# Mutating a nanobody against a Nudix hydrolase

Our target was a Nudix hydrolase domain-containing protein from Actinomycetes.

Target sequence: MSGAAWEPDEETKRPRHKVTGDVHLLLRRGDRVLFGRRQNTGFEDGAWHLPSGHLEAGESVVAALIREAEEEIGVVVEPGDVGFSHVMHNSSAGGRVAFFFTVTEWEGEPVNREPEKCSALGWFAVDELPEHMIGYCEVAMQHVAEGKPFSVYGW

Starting nanobody, numbered sequentially along the chain: EVQLVESGGGVVQPGGSLRLSCAASGFTFSNFDMSWVRQAPGKGPEWVSSIRPNTGKTLYADSVKGRFTISRDNSKNTLYLQMNSLRPEDTALYYCAKEAFLWKDEADYSSQGTLVTVSS

Backbone model:
């Protein structure tokens, strides 16, 4: 039987430019958002950063956010509780599309599940963000506060 | 192709000064966060300093604050690190980077760097 579905092989298929999809968690408790402090990463260690991760094959950005929330800080989030906040087209690493989702309802208390790369978790008021915060996340949070759904960064 | 080429390293006595340069090409330099990173023998990469593209805000590791100054010249696509009051523990391979990494991503730097040796 030679009736298998045919797709172009790698040599004949015109490659499309690819970008990384990333998801970022704005876990909110009142006017506060949860951050983690970087350590042992080799880049701006000591900075506060939003819990975040890469989109994996076969998952939606909502599924990726839920997975990262549990993996990074141990909270369980329902799909219906994932609120869209912002999309940033970031020029880093050949281009990234960064999704920012706000979550105000979840199960469990946040715990640091990545102690090798994260030295502490901390809650910060949105109007009193940490002095050393990762730059693109700081800009994205300003856009979220202004109700802007989209931005570019570093272009 | 993106290229970052470091220069300005050398041998200097403790208390001395050096100015490192990083020539950039293949991307719109003025739109990127730029950083200096160093790696001493037998140690992992250590972030030294960053400079934001739009605001010009500068950030320094505690180990170099007050002694090192990062700057950029967007008209020349060049990043600088002025290193003053050098100490033997500043001995390292210094390289520049244009990347930002997610939450817990481990940095991966691939430039050749420029060697700084601080010794009597």
């Amino acid at each position: 039987m030679s009736g298998a579905a045919w797709e172009p092989d790698e040599e004949t298929k015109r490659p499309r430019h690819k970008v990384t999809g990333d998801v970022h968690l704005l876990l909110r408790r009142g006017d506060r958002v949860l951050f983690g402090r970087r350590q042992n990463t080799g880049f701006e260690d000591g900075a506060w950063h939003l819990p975040s991760g890469h989109l994996e094959a076969g998952e939606s950005v909502v599924a990726a956010l839920i997975r990262e929330a549990e993996e990074e800080i141990g909270v369980v989030v329902e799909p219906g509780d994932v609120g869209f906040s912002h999309v940033m087209h970031n020029s880093s690493a050949g281009g990234r599309v960064a999704f920012f989702f706000t979550v105000t309802e979840w199960e469990g208390e946040p715990v640091n599940r990545e102690p090798e790369k994260c030295s502490a978790l901390g809650w910060f008021a949105v109007d009193e963000l940490p002095e050393h915060m990762i730059g693109y996340c700081e800009v994205a949070m300003q856009h979220v506060a202004e109700g802007k759904p989209f931005s570019v960064y570093g272009w | 192709e993106v290229q970052l080429v470091e220069s300005g390293g050398g041998v200097v006595q403790p208390g001395g000064s050096l100015r490192l340069s990083c020539a950039a090409s293949g991307f719109t330099f003025s739109n990127f966060d730029m950083s200096w990173v160093r790696q001493a023998p037998g140690k992992g990469p250590e972030w030294v300093s960053s400079i934001r593209p739009n605001t010009g805000k500068t950030l320094y590791a505690d180990s170099v604050k007050g002694r090192f100054t990062i700057s950029r010249d967007n008209s020349k696509n060049t990043l600088y690190l002025q290193m003053n009051s050098l100490r033997p523990e500043d001995t390292a391979l210094y390289y520049c980077a244009k990347e930002a990494f997610l939450w817990k991503d481990e940095a991966d730097y691939s430039s050749q760097g420029t060697l700084v040796t601080v010794s009597s």

Every structure here was predicted, and every effect came from a calculated assessment of the modelled interface, not from a measurement.

## W103F

We began in the nanobody's third binding loop, CDR3, with W103F. The tryptophan lay among target residues G36, H49, L50, P51, S52, E72 and C118, and its backbone hydrogen-bonded to the target's R38, H49 and S52.

Computed binding went down. Phenylalanine kept only the bond to R38 and packing against H49 and S52, while the nanobody's E99, A100 and Y109 also lost hydrogen bonds. The smaller ring probably left this pocket underfilled.

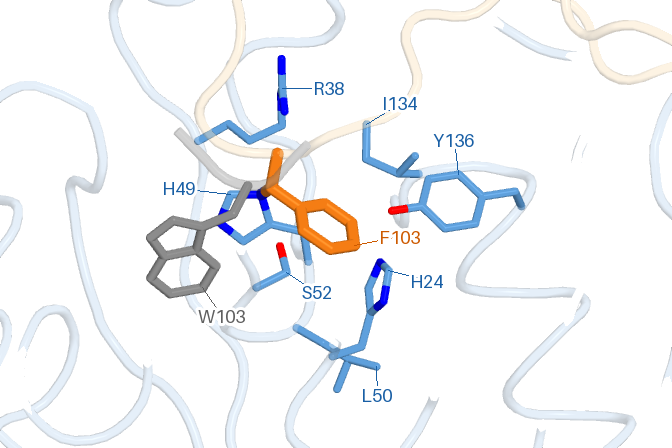
W103F, with the old side chain in gray, the new one in orange, and target residues including R38, H49 and S52 in blue. Here and below, any dashes link polar atoms that lie close in one sampled model; the text counts only contacts that most of the models share.

## R52V

Over in CDR2, R52V replaced an arginine that formed a salt bridge with target E44 and rested against target G135.

The calculation strongly disfavored this variant and could not place it reliably on the target. That left us no new contacts to read, but a short, neutral valine could not have supplied the salt bridge.

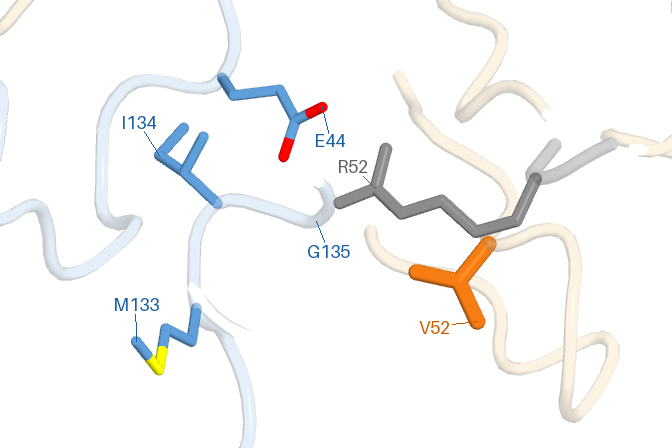
R52V beside target residues E44, M133, I134 and G135.

## R52L

R52L offered the same spot, between the target's E44 and G135, a longer hydrophobic side chain than valine.

It was computed to be highly unfavorable, again without a trustworthy binding arrangement. Leucine presumably lacked what mattered about arginine, its charge and reach.

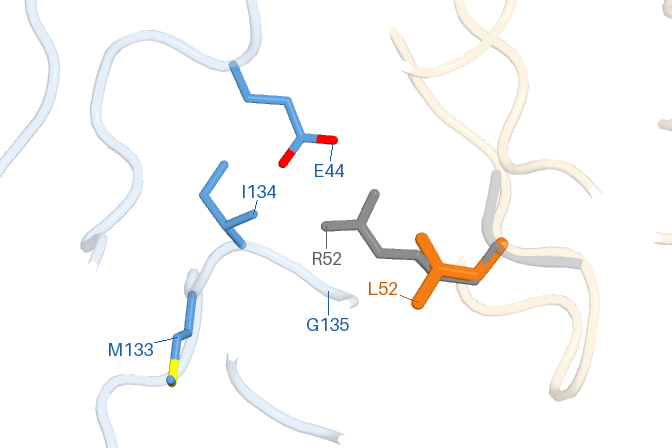
R52L laid onto the earlier design's pose, near target E44 and G135.

## Y109P

At the end of CDR3, Y109P replaced a tyrosine that leaned on target G42 and hydrogen-bonded to its backbone.

Here computed binding fell. Proline made no lasting contact with the target, although the nanobody's E106 picked up packing against target T41. Losing tyrosine's hold on G42 was the likely cost.

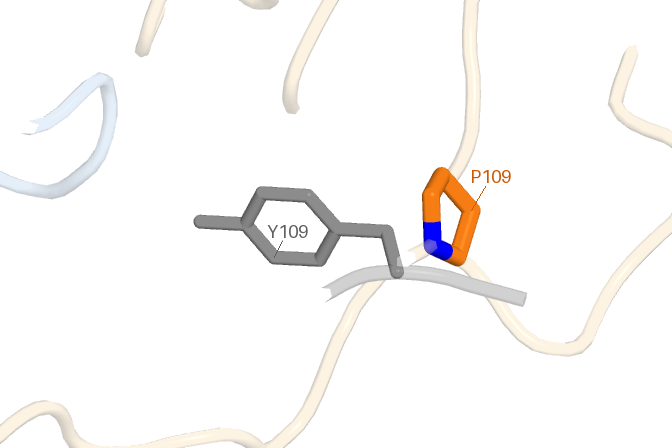
Y109P, with the old binder laid onto the new pose.

## D105L

The CDR3 aspartate D105 both touched and hydrogen-bonded to target H54. D105L exchanged it for a nonpolar side chain of similar shape.

Computed binding dropped sharply, and no dependable complex emerged. Perhaps leucine suited the polar histidine poorly, but we had no reliable contacts to check that against.

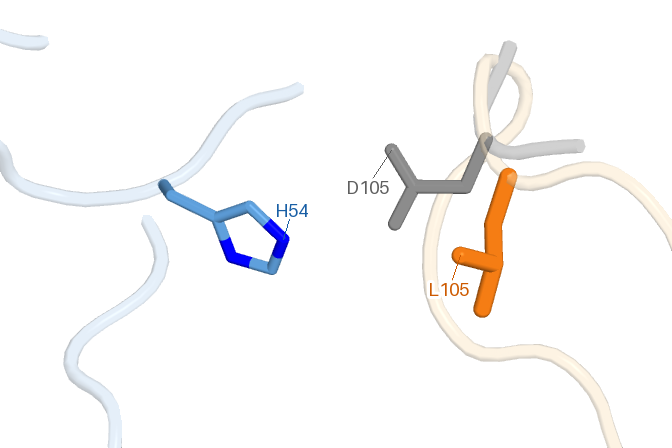
D105L next to target H54.

## D105P

D105P put a proline in place of that same partner of target H54.

This mutation was also heavily disfavored, leaving the nanobody's placement uncertain. Proline removed the polar side chain and restricted the backbone, so it may have distorted the loop.

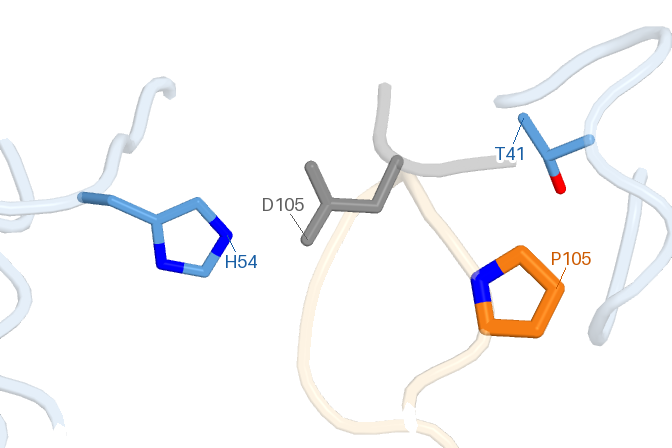
D105P laid onto the earlier design's pose, with target T41 and H54.

## W103R

With W103R, a flexible, positively charged side chain replaced the tryptophan in the pocket lined by the target's H49 through S52.

The mutation was computed to be unfavorable. Arginine formed salt bridges with target E72 and E114 and lay against R38, T41 and K117, but gave up tryptophan's pocket contacts. The nanobody's E99 also lost its hydrogen bonds. Apparently, new charge pairs could not make up for a large ring filling the pocket.

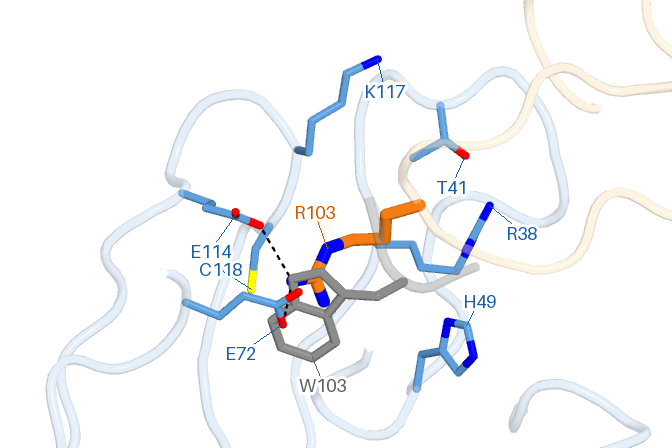
W103R among target residues including R38, T41, E72, E114 and K117.

## F101Q

Nearby in CDR3, F101Q swapped a ring that rested against target F43 for a polar amide.

The calculation disfavored it. Glutamine only grazed the target's H49, A93 and R96, and the nanobody's W47 lost its own contact with F43. That suggested a small aromatic cluster that depended on F101.

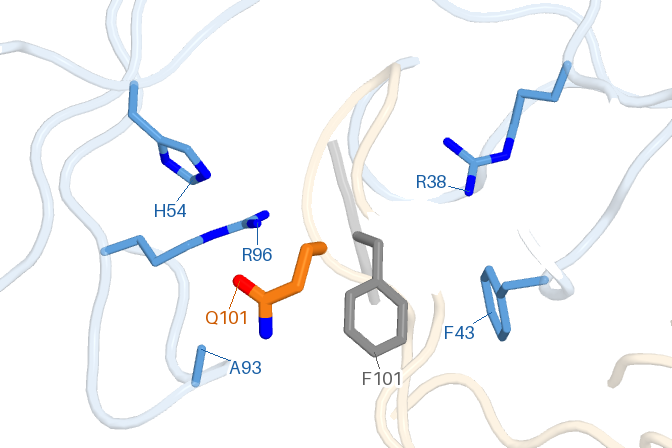
F101Q with target residues including F43, A93 and R96.

## L59N

At the edge of CDR2, L59 sat against target H132. L59N made this position polar with little change in size.

Computed binding went down steeply. With no reliable model of the complex, contacts could not explain why altering such a modest interaction cost so much.

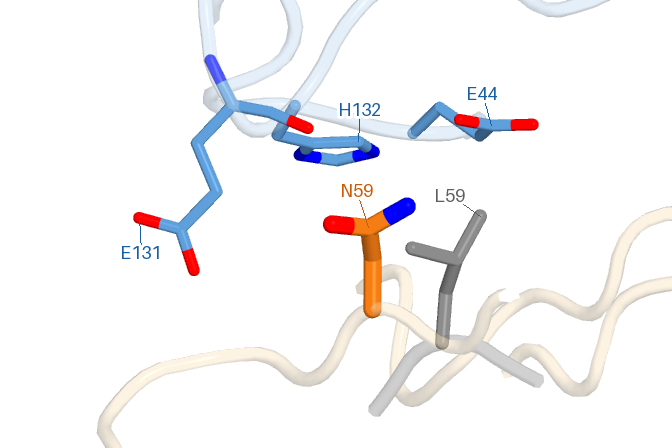
L59N near target E44, E131 and H132.

## Y109T

Y109T took us back to the tyrosine on target G42, keeping a hydroxyl group but on a much shorter side chain.

This variant was disfavored by the calculation, so the starting nanobody remained the best design so far. Threonine found no consistent target partner, and the nanobody's D33 and A100 lost hydrogen bonds. Like proline, it probably could not reach G42.

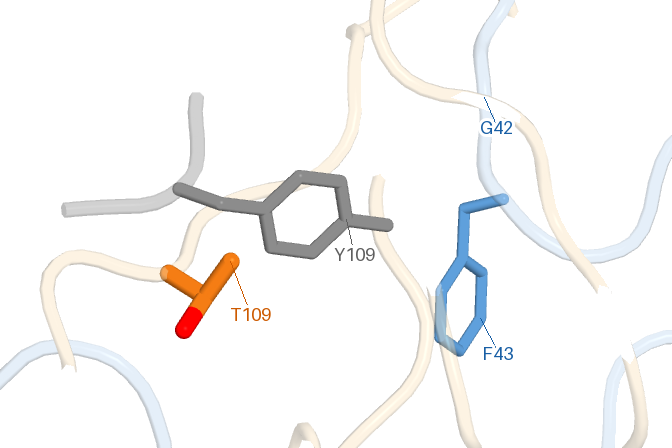
Y109T beside target G42 and F43.

## K104R

In CDR3, K104 formed salt bridges with target E72 and E114 and also touched target K117. K104R kept the charge but spread it over a broader group.

Computed binding went up, and we carried K104R forward in the best design so far. Arginine retained those salt bridges and added others to E68 and E71 on the target's helix. Its wider reach across this acidic patch seemingly outweighed coming close to the target's positively charged R67.

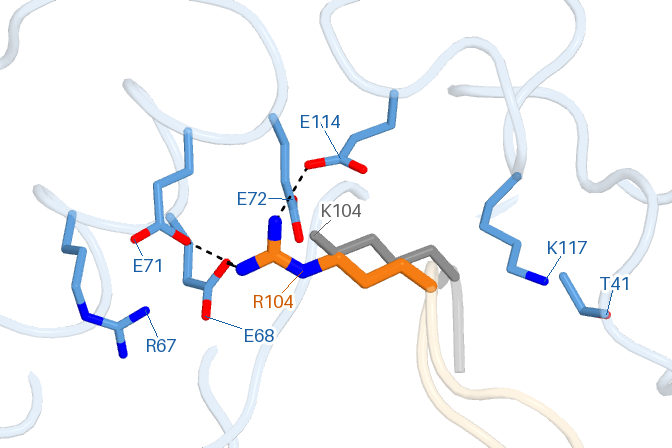
K104R with target residues including R67, E68, E71, E72 and E114.

## F32N

On that background, F32N put a small amide in CDR1, where phenylalanine had lain against target S91 and G154.

The calculation strongly favored it, and F32N joined K104R in the best design so far. Asparagine stayed against G154 while hydrogen-bonding to its backbone and to S91. A serine hydroxyl and an accessible backbone offered polar partners that the ring could not use, which plausibly explained the gain.

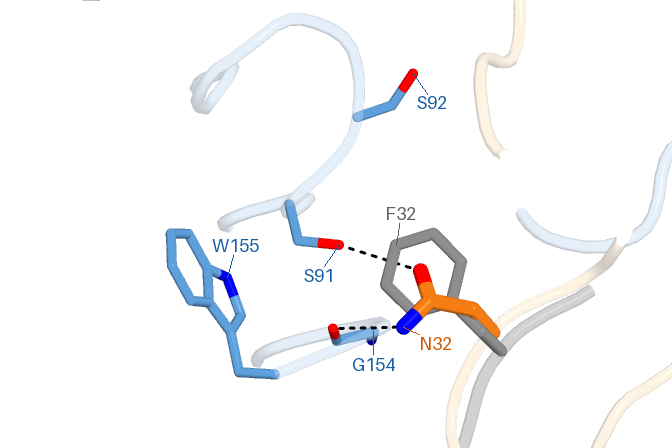
F32N near target S91, S92, G154 and W155.

## D105Y

With both mutations in place, D105Y replaced the aspartate hydrogen-bonded to target H54 with a large aromatic residue.

Computed binding was essentially unchanged, and we kept the aspartate. Tyrosine lost the hydrogen bond but lay against both G53 and H54 of the target. So that bond was dispensable, at least in this background. A flat ring may have compensated in a way that leucine and proline, tested in the starting nanobody, could not.

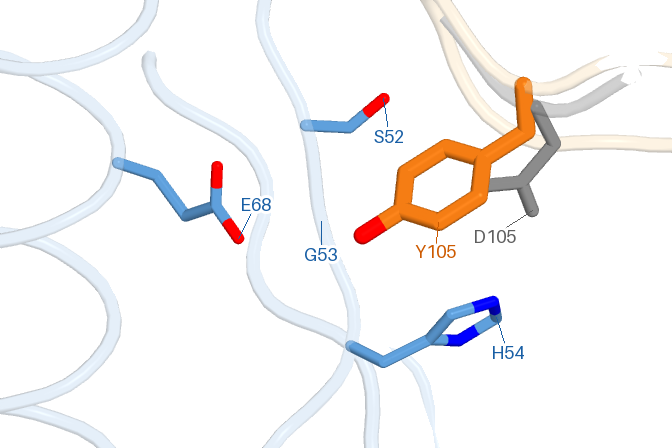
D105Y with target S52, G53, H54 and E68.

## L59S

L59S shortened the leucine resting on target H132 to a small side chain bearing a hydroxyl.

Relative to the best design so far, computed binding declined. Serine still touched H132 and even hydrogen-bonded to it, while the nanobody's S50 lost packing against target E44. The contacts did not clearly explain the decline, but together with L59N it suggested a preference for hydrophobic bulk here.

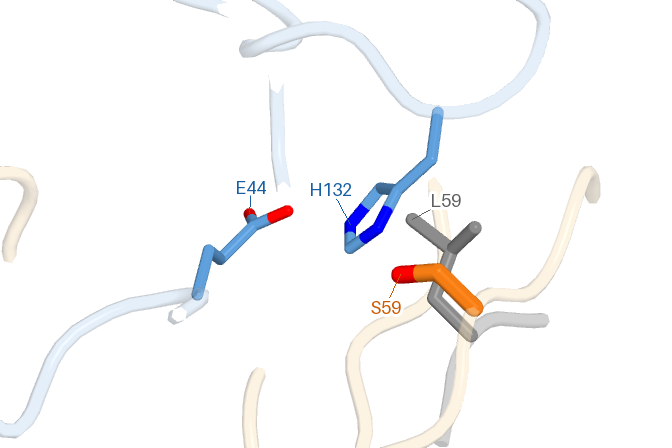
L59S beside target E44 and H132.

## R52F

R52F put an aromatic ring in CDR2. In the best design so far, the arginine paired with target E44, touched G135 and hydrogen-bonded to the backbone of M133.

The result was computed to be very unfavorable. Of those contacts, phenylalanine kept only G135, and a new salt bridge from nanobody K57 to target E138 did not rescue it. As with valine and leucine, the missing charge and hydrogen bonding were the likely cause.

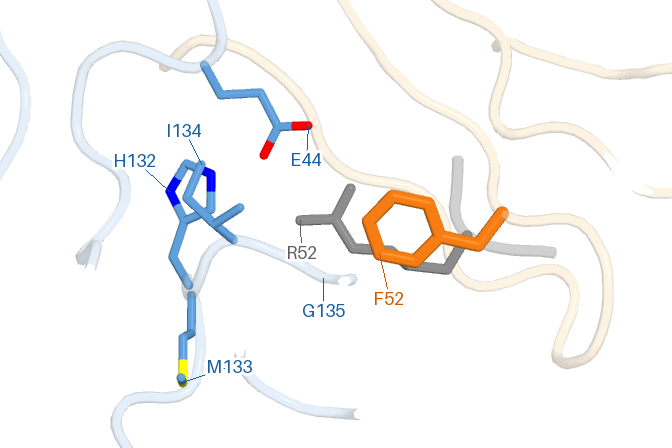
R52F with target residues including E44, M133 and G135.

## The design with F32N and K104R

The best design overall carried F32N and K104R. Its computed binding was far above that of the starting nanobody, and its interface was predicted with confidence.

Final sequence: EVQLVESGGGVVQPGGSLRLSCAASGFTFSNNDMSWVRQAPGKGPEWVSSIRPNTGKTLYADSVKGRFTISRDNSKNTLYLQMNSLRPEDTALYYCAKEAFLWRDEADYSSQGTLVTVSS

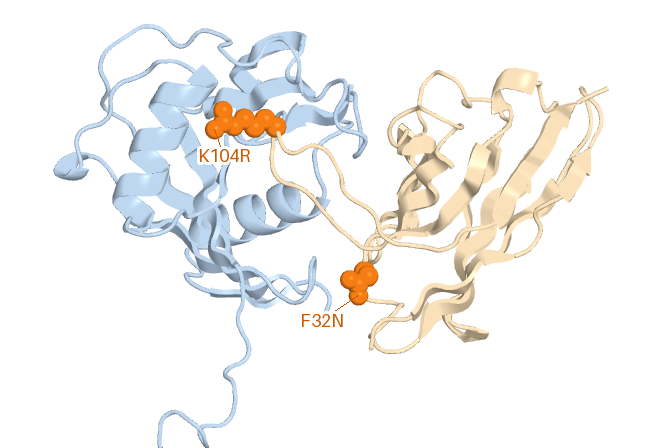
The whole final complex, with the target in pale blue, the nanobody in pale orange, and the F32N and K104R side chains as orange spheres.

So what did this target want from a binder? The predictions favored a CDR3 with tryptophan at 103 to fill the pocket around target H49 and P51, and arginine at 104 to span the target's acidic E68, E71, E72 and E114. They also favored phenylalanine at 101 against target F43 and tyrosine at 109 reaching target G42. Position 105, beside target H54, accepted aspartate or tyrosine.

Outside that loop, they favored a small hydrogen-bonding asparagine at 32 for target S91 and G154, a positively charged arginine at 52 for target E44, and a hydrophobic leucine at 59 for target H132.

The predictions weighed most heavily against nonpolar replacements at 52, leucine or proline at 105, and asparagine at 59. They also disfavored serine at 59 and every tested replacement of the aromatic residues at 101, 103 and 109. New polar contacts were not enough by themselves: computed binding rose where a side chain kept its existing target partners and better matched the chemistry around them.